User: The target is an HNH nuclease domain-containing protein from Streptomyces, and the binder is a nanobody. What site does it cover?

Target: MARKVKELEGDQCQICGTALRYLNRPYSEAAHIRGLGRPHHGPDELQNLLCLCANCHVLFDGLEIYVAPDGLVRGTRGSREPRPLRRDPRHPMDEAHLGYHRNLCNLNARKPAAD

Starting nanobody: EVQLVESGGGLVQPGGSLRLSCAASGFTFSSYNMAWFRQAPGKEREFVAESKTNGRAFYGASVVGRFTMSRDDSKNTVYLQMNSLRAEDTAVYYCAAAREPFENVDADYWGQGTLVTVSS

Here is the predicted structure of the unmutated complex.
Amino acid sequence: MARKVKELEGDQCQICGTALRYLNRPYSEAAHIRGLGRPHHGPDELQNLLCLCANCHVLFDGLEIYVAPDGLVRGTRGSREPRPLRRDPRHPMDEAHLGYHRNLCNLNARKPAAD
Amino acid sequence: EVQLVESGGGLVQPGGSLRLSCAASGFTFSSYNMAWFRQAPGKEREFVAESKTNGRAFYGASVVGRFTMSRDDSKNTVYLQMNSLRAEDTAVYYCAAAREPFENVDADYWGQGTLVTVSS
Repeated sequence: MARKVKELEGDQCQICGTALRYLNRPYSEAAHIRGLGRPHHGPDELQNLLCLCANCHVLFDGLEIYVAPDGLVRGTRGSREPRPLRRDPRHPMDEAHLGYHRNLCNLNARKPAAD
Repeated sequence: EVQLVESGGGLVQPGGSLRLSCAASGFTFSSYNMAWFRQAPGKEREFVAESKTNGRAFYGASVVGRFTMSRDDSKNTVYLQMNSLRAEDTAVYYCAAAREPFENVDADYWGQGTLVTVSS
């Protein structure tokens, strides 16, 4: 599934549009929307994957950005300019996974700073 | 002189359709990625669709499944077929061209825009 999502989205970041090259080859990362392992148990399927650059992958997994129900990518703490998630129409997306990740972002934004 | 001239905008009812065109001149059309962006009053300019030089098309999530972008290199023209229009699609639509993949709203050339109003 990881290779398929990157081919489908043309190795271009769905969040920022960056088209990286590494070792003279296209480079992108397959990001799971709902994590595969414990405690999230997300499925290994195309509907649970995004094609991202390394920077956006780190931010997405770190719960700093999310995909809103209107299709806009927003900052969890509100400081990012909203932008539409970029998509190939053949890439199926599951709102349940996006909503799961978005809920984690909301919960993370409410946590007090650790001492 | 590079020119991108949009046309086909107008007033349409919700659920209706429009087809926008953008005629390009002054550069090697087949070497440029082409895109549509839109800007509603009081909002930032927003990505709508891109057609790569190889003809593959990508869309903003708010329009995917409703809008179809195509290019005709023989006529130096791109099109945006807009179906199932909603009030939220009301905006000035801009044609854009870039040699590099579009990142955010950064482009080499911009058209002057065509107004689309979706209102009952």

Model: It covers two mostly loop stretches of the target, roughly Glu7 to Ala19 and the arginine-rich Glu81 to Arg90. Numbering is sequential along each chain, not an antibody scheme. Every structure and effect here comes from comparing computed models, not from measurement.

User: After Arg56Lys/Phe58His, does the nanobody bind more or less avidly?

Model: Far less avidly, the prediction suggests. In CDR2, Arg56 hydrogen-bonds to the target's Glu7 and Leu8 backbone and forms a salt bridge with Asp88, while Phe58 rests against target Glu9 and Arg86 to Asp88. The candidate has no reliable placement. Lysine may fail to reproduce arginine's hydrogen bonds, but either mutation could be responsible.

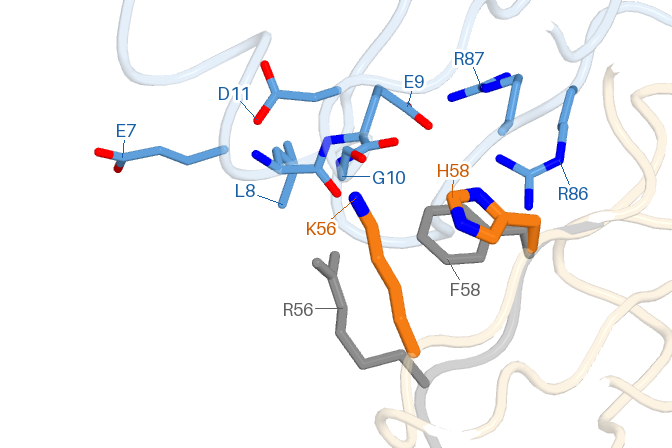
Arg56Lys/Phe58His is overlaid on the starting pose, with old side chains gray, new ones orange, and target residues, including Leu8, Glu9 and Arg86, blue. Throughout, dashed lines are the polar contacts of just the one model drawn; the description keeps to bonds found in a majority of the models.

User: How would Glu103Lys/Asp106Thr change engagement with the target?

Model: It strengthens predicted engagement and becomes the baseline for further mutations. In CDR3, Glu103 touches target Gly17 and Thr18, whereas Lys103 touches only Gly17. Position 106 makes no stable contact either way, so the contacts don't explain the gain.

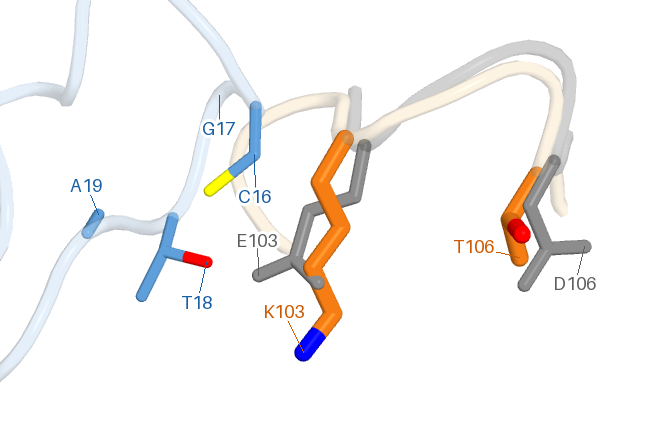
Glu103Lys/Asp106Thr is shown with target Cys16 to Ala19.

User: Should I expect Asn104Leu to leave binding intact, or change it?

Model: Expect a large change for the worse. The binder's Asn104 hydrogen-bonds to target Arg83 and, backbone to backbone, to Cys16. With leucine, no convincing complex emerges, possibly because its side chain cannot hydrogen-bond.

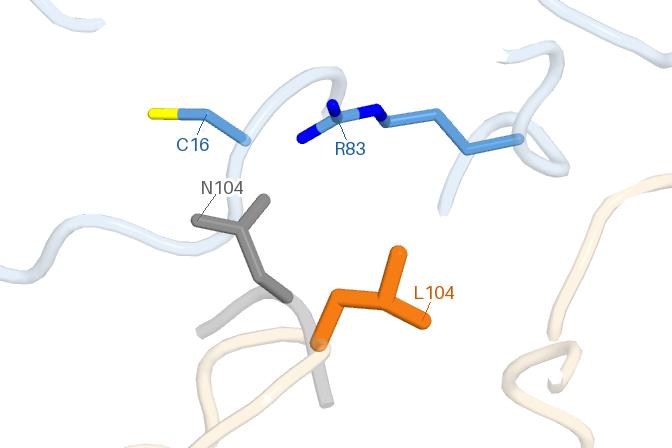
Asn104Leu is overlaid on the baseline pose beside target Cys16 and Arg83.

User: Judge the Glu50Lys/Phe102Trp candidate: does binding drop?

Model: Yes, predicted binding drops sharply, and the nanobody's position becomes uncertain. Its Glu50 forms a salt bridge with target Arg86, and Phe102's backbone bonds to target Gln12. Lysine would probably repel Arg86, though the bulkier tryptophan may also contribute.

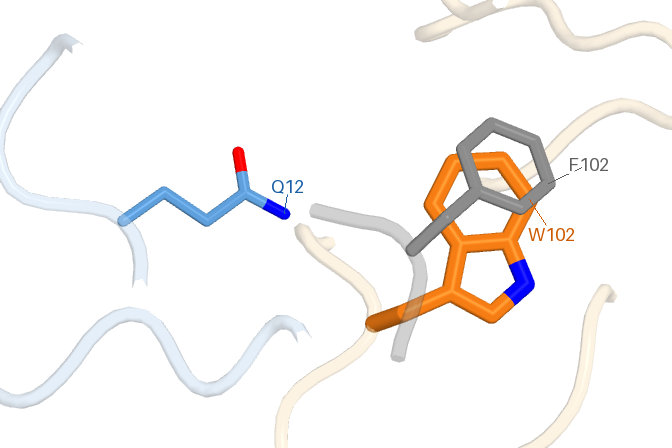
Phe102Trp is overlaid on the baseline pose near target Gln12.

User: With Arg56Gly/Phe102Leu, is binding more or less avid?

Model: Much less avid in the model, with no dependable pose. Glycine removes the side chain that reaches target Glu7, Leu8 and Asp88. Leucine could in principle keep the backbone bond to target Gln12, so losing Arg56 is the likelier, though unproven, cause.

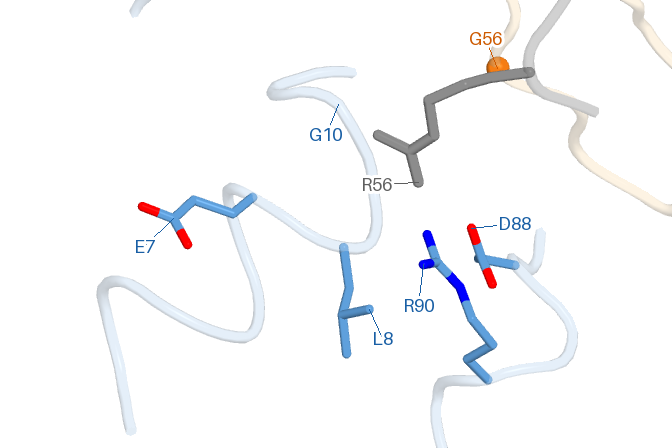
Arg56Gly is overlaid on the baseline pose near target Glu7, Leu8 and Asp88.

User: How would Phe58His alone change engagement?

Model: It leaves predicted engagement about the same, so the baseline keeps Phe58. Histidine gains hydrogen bonds to target Glu9 but stops leaning on Arg86, and other contacts come and go, perhaps balancing out. This tolerance points toward Arg56Lys as the problem in the first candidate.

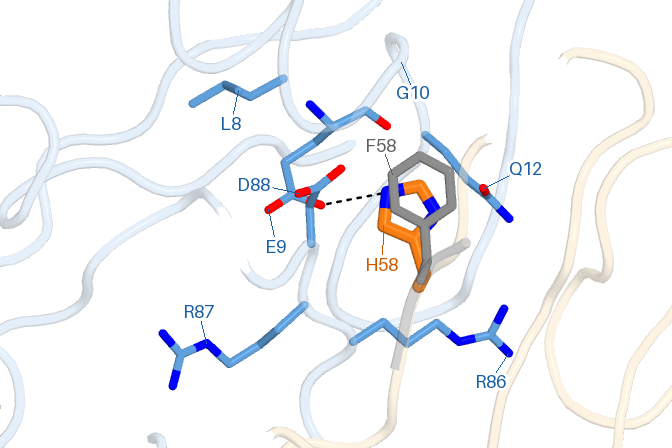
Phe58His is shown with target Glu9 and Arg86 to Asp88.

User: Should binding stay intact with Glu50His/Phe102Asn?

Model: No, it is predicted to weaken greatly, leaving no trustworthy pose. Histidine lacks the negative charge that pairs Glu50 with target Arg86. That fits the result with lysine, but both candidates also replace the binder's Phe102, so the cause stays open.

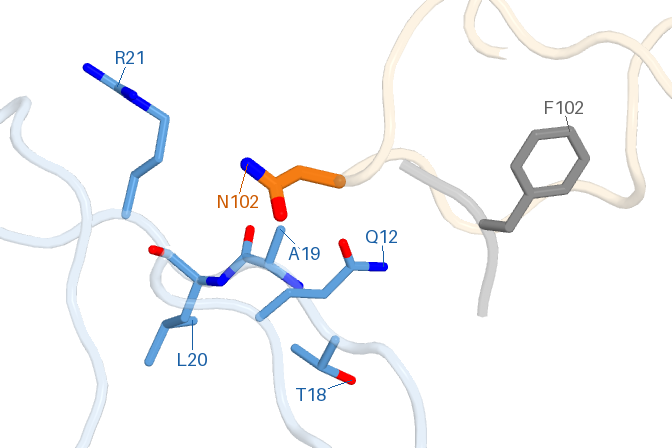
Phe102Asn is overlaid on the baseline pose near target Gln12 and Thr18 to Arg21.

User: Judge Arg56Met/Tyr59Lys: does binding drop?

Model: Yes, steeply in the prediction, which cannot place this candidate reliably. Methionine is long, but cannot replace Arg56's salt bridge to target Asp88. Lysine meanwhile removes the Tyr59 ring, which lies against target Pro89. Either loss could matter.

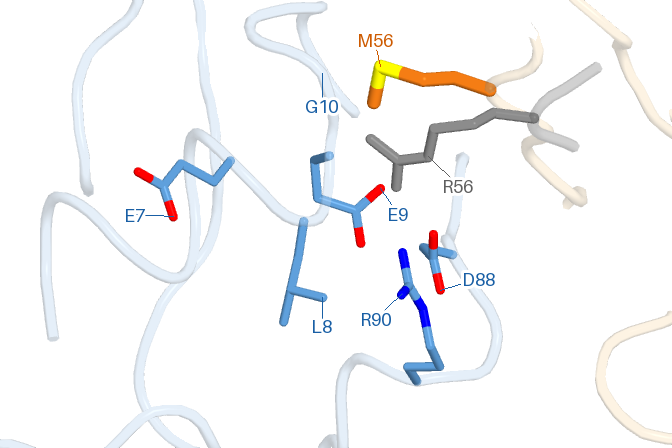
Arg56Met is overlaid on the baseline pose near target Leu8, Asp88 and Arg90.

User: After Tyr59Arg, does the nanobody bind more or less avidly?

Model: Far less avidly, by prediction, and without a clear pose. Besides touching target Pro89, Tyr59 pairs its backbone with that of target Arg87. Arginine could make that bond too, so the likely trouble is lost aromatic packing, or added positive charge beside an arginine-rich loop.

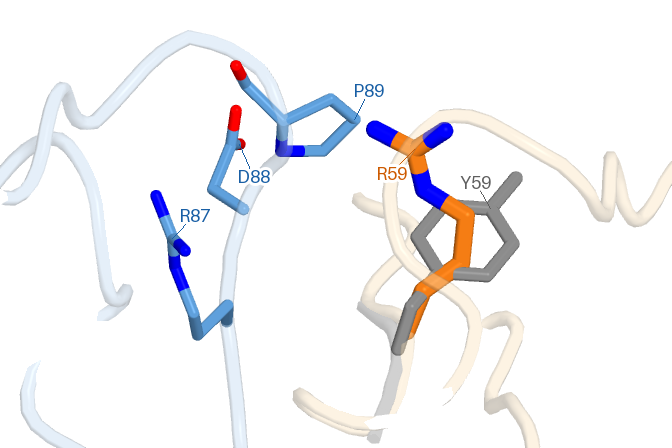
Tyr59Arg is overlaid on the baseline pose beside target Arg87 to Pro89.

User: What would Lys52Asn/Phe58His do to engagement?

Model: It strengthens modelled engagement, and both mutations join the baseline. In CDR2, Asn52 keeps lysine's hydrogen bond to target Gln12 without holding a positive charge near Arg86. His58 bonds to target Glu9 and rests on Arg86. The nanobody shifts, its Glu50 gains a bond to Gln12, and some framework contacts disappear. Since Phe58His alone is neutral, relief of repulsion by Lys52Asn plausibly explains the gain, perhaps in concert with histidine.

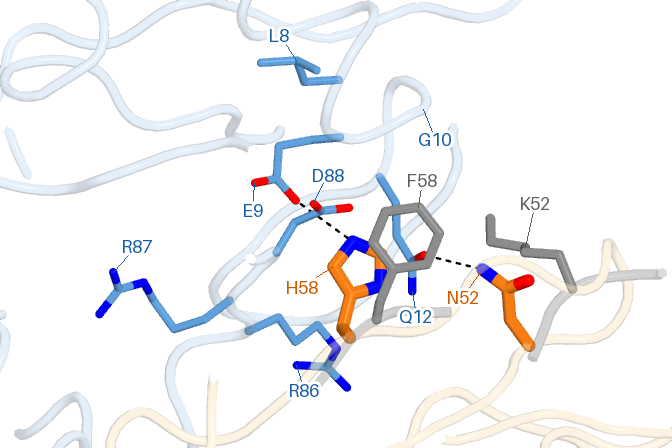
Lys52Asn/Phe58His is shown with target Glu9, Gln12 and Arg86.

User: Should I expect His58Tyr/Asn104Thr to preserve binding, or change it?

Model: Expect it to become much weaker. Tyr58 still meets target Arg86, but bonds to Glu9's backbone instead of its side chain. Asn104 now only grazes target Pro82 and Pro84, and threonine makes no lasting contact. The bond from Glu50 to target Gln12 also goes. Neither mutation can be singled out.

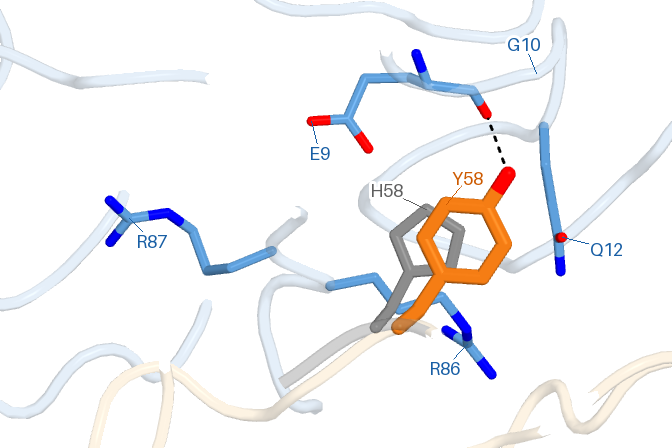
His58Tyr is shown with target Glu9, Gln12 and Arg86.

User: Judge Asn104Phe: does binding fall?

Model: Yes, predicted binding falls. Phenylalanine settles against target Pro82 and Arg83, where asparagine only brushes the loop. The added contact doesn't explain the loss, though a large hydrophobic group may suit this position poorly.

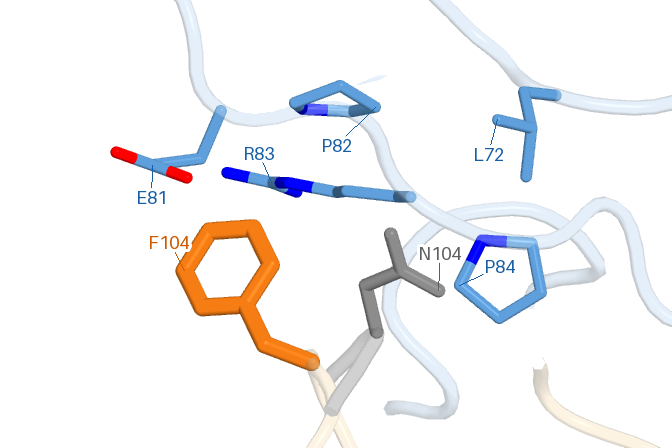
Asn104Phe is shown with target Glu81 to Pro84.

User: After Ala57Val/Pro101Leu, is binding more or less avid?

Model: Much less avid, the model suggests. Binder position 57 hardly reaches target Asp88 with either residue, while Leu101 in CDR3 meets target Gln12 instead of Gly17. The nanobody moves, and its His58 and Phe102 lose their contacts with target Arg86. Proline's rigidity may help shape CDR3, though valine's part is unresolved.

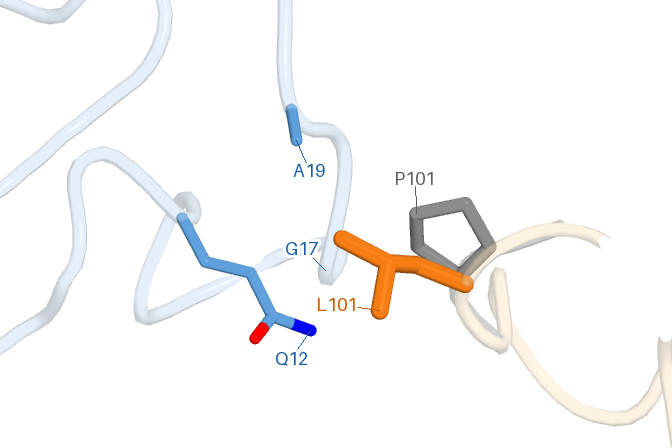
Pro101Leu is shown near target Gln12, Gly17 and Ala19, with the old binder overlaid on the new pose.

User: How would Pro101Phe change engagement?

Model: It greatly weakens predicted engagement. Proline sits against target Gly17, whereas phenylalanine finds no stable partner, and the framework's Val64 loses touch with target Asp88. This single mutation supports the idea that proline's compact, rigid ring matters.

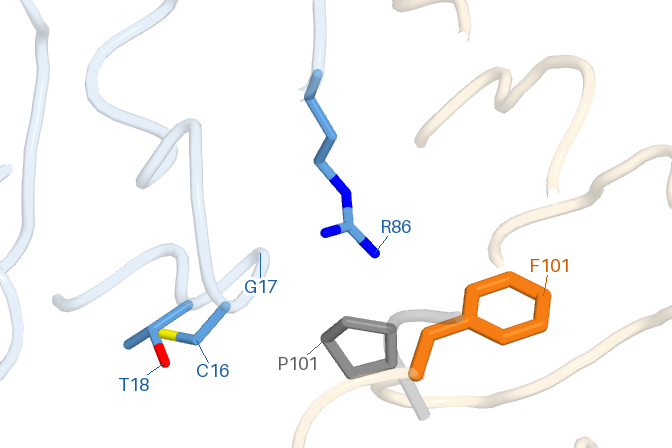
Pro101Phe is shown with target Cys16 to Thr18 and Arg86.

User: Would Glu50Asp/His58Gln leave binding intact?

Model: No, computed binding becomes far weaker. Asp50 keeps the bonds to target Gln12 and Arg86, and Gln58 still bonds to Glu9. However, the pose moves, separating binder Asn52, Val64 and Pro101 from target Gln12, Asp88 and Gly17, respectively. The shorter acid or the missing ring may upset the wider fit.

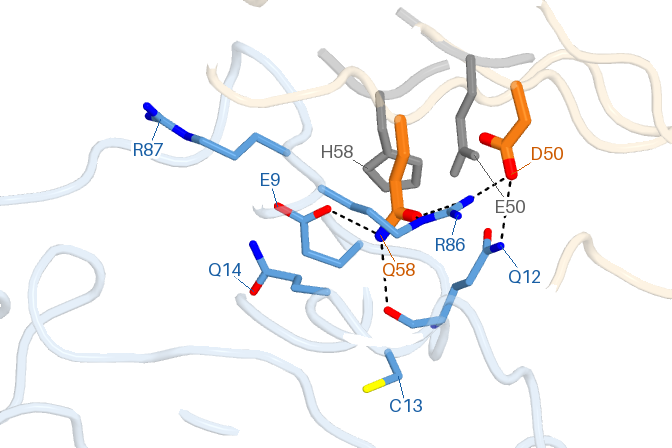
Glu50Asp/His58Gln is shown with target Glu9, Gln12 and Arg86.

User: Judge the His58Trp candidate: does binding drop?

Model: No, predicted binding climbs, making this the baseline. Tryptophan keeps the hydrogen bond to target Glu9 and spreads across Glu9, Gln12 and Arg86. The binder's Arg56 regains its salt bridge with target Asp88, although Glu50 and Asn52 lose their bonds to Gln12. The indole probably helps by combining a broad surface with a hydrogen-bond donor.

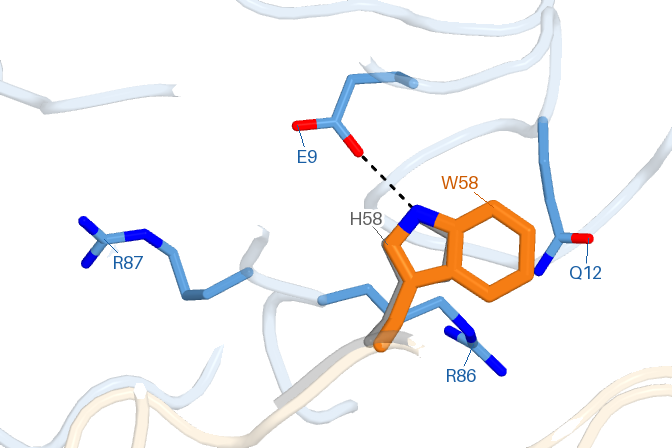
His58Trp is shown with target Glu9, Gln12, Arg86 and Arg87.

User: Which design is best overall?

Model: The one carrying Lys52Asn/Phe58Trp/Glu103Lys/Asp106Thr. It is predicted to bind far better than the starting nanobody, with a confidently modelled interface.

Final nanobody: EVQLVESGGGLVQPGGSLRLSCAASGFTFSSYNMAWFRQAPGKEREFVAESNTNGRAWYGASVVGRFTMSRDDSKNTVYLQMNSLRAEDTAVYYCAAAREPFKNVTADYWGQGTLVTVSS

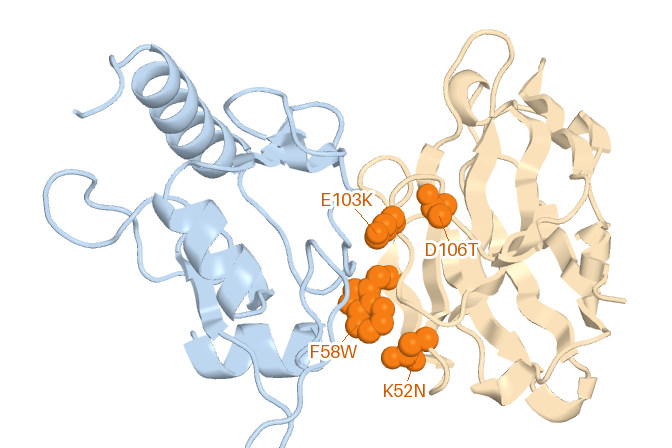
The final complex shows the target in pale blue, the binder in pale orange and the mutated side chains as orange spheres.

User: What does this target want from a binder?

Model: The predictions favor a CDR2 that complements the target's Arg86 to Pro89 loop: glutamate at 50 to pair with Arg86, arginine at 56 to reach Asp88 and Leu8, tryptophan at 58 to span Glu9 and Arg86, and tyrosine at 59 against Pro89. Neutral asparagine appears preferable to lysine at 52. In CDR3, they favor proline at 101, against target Gly17, and asparagine at 104.

They argue against positive charge at binder positions 50, 52 and 59, and against bulky hydrophobic replacements at 101 and 104. Keeping Phe102, whose backbone bonds to target Arg86, also looks prudent, though the evidence for positions 50, 52, 56 and 102 comes only from paired mutations.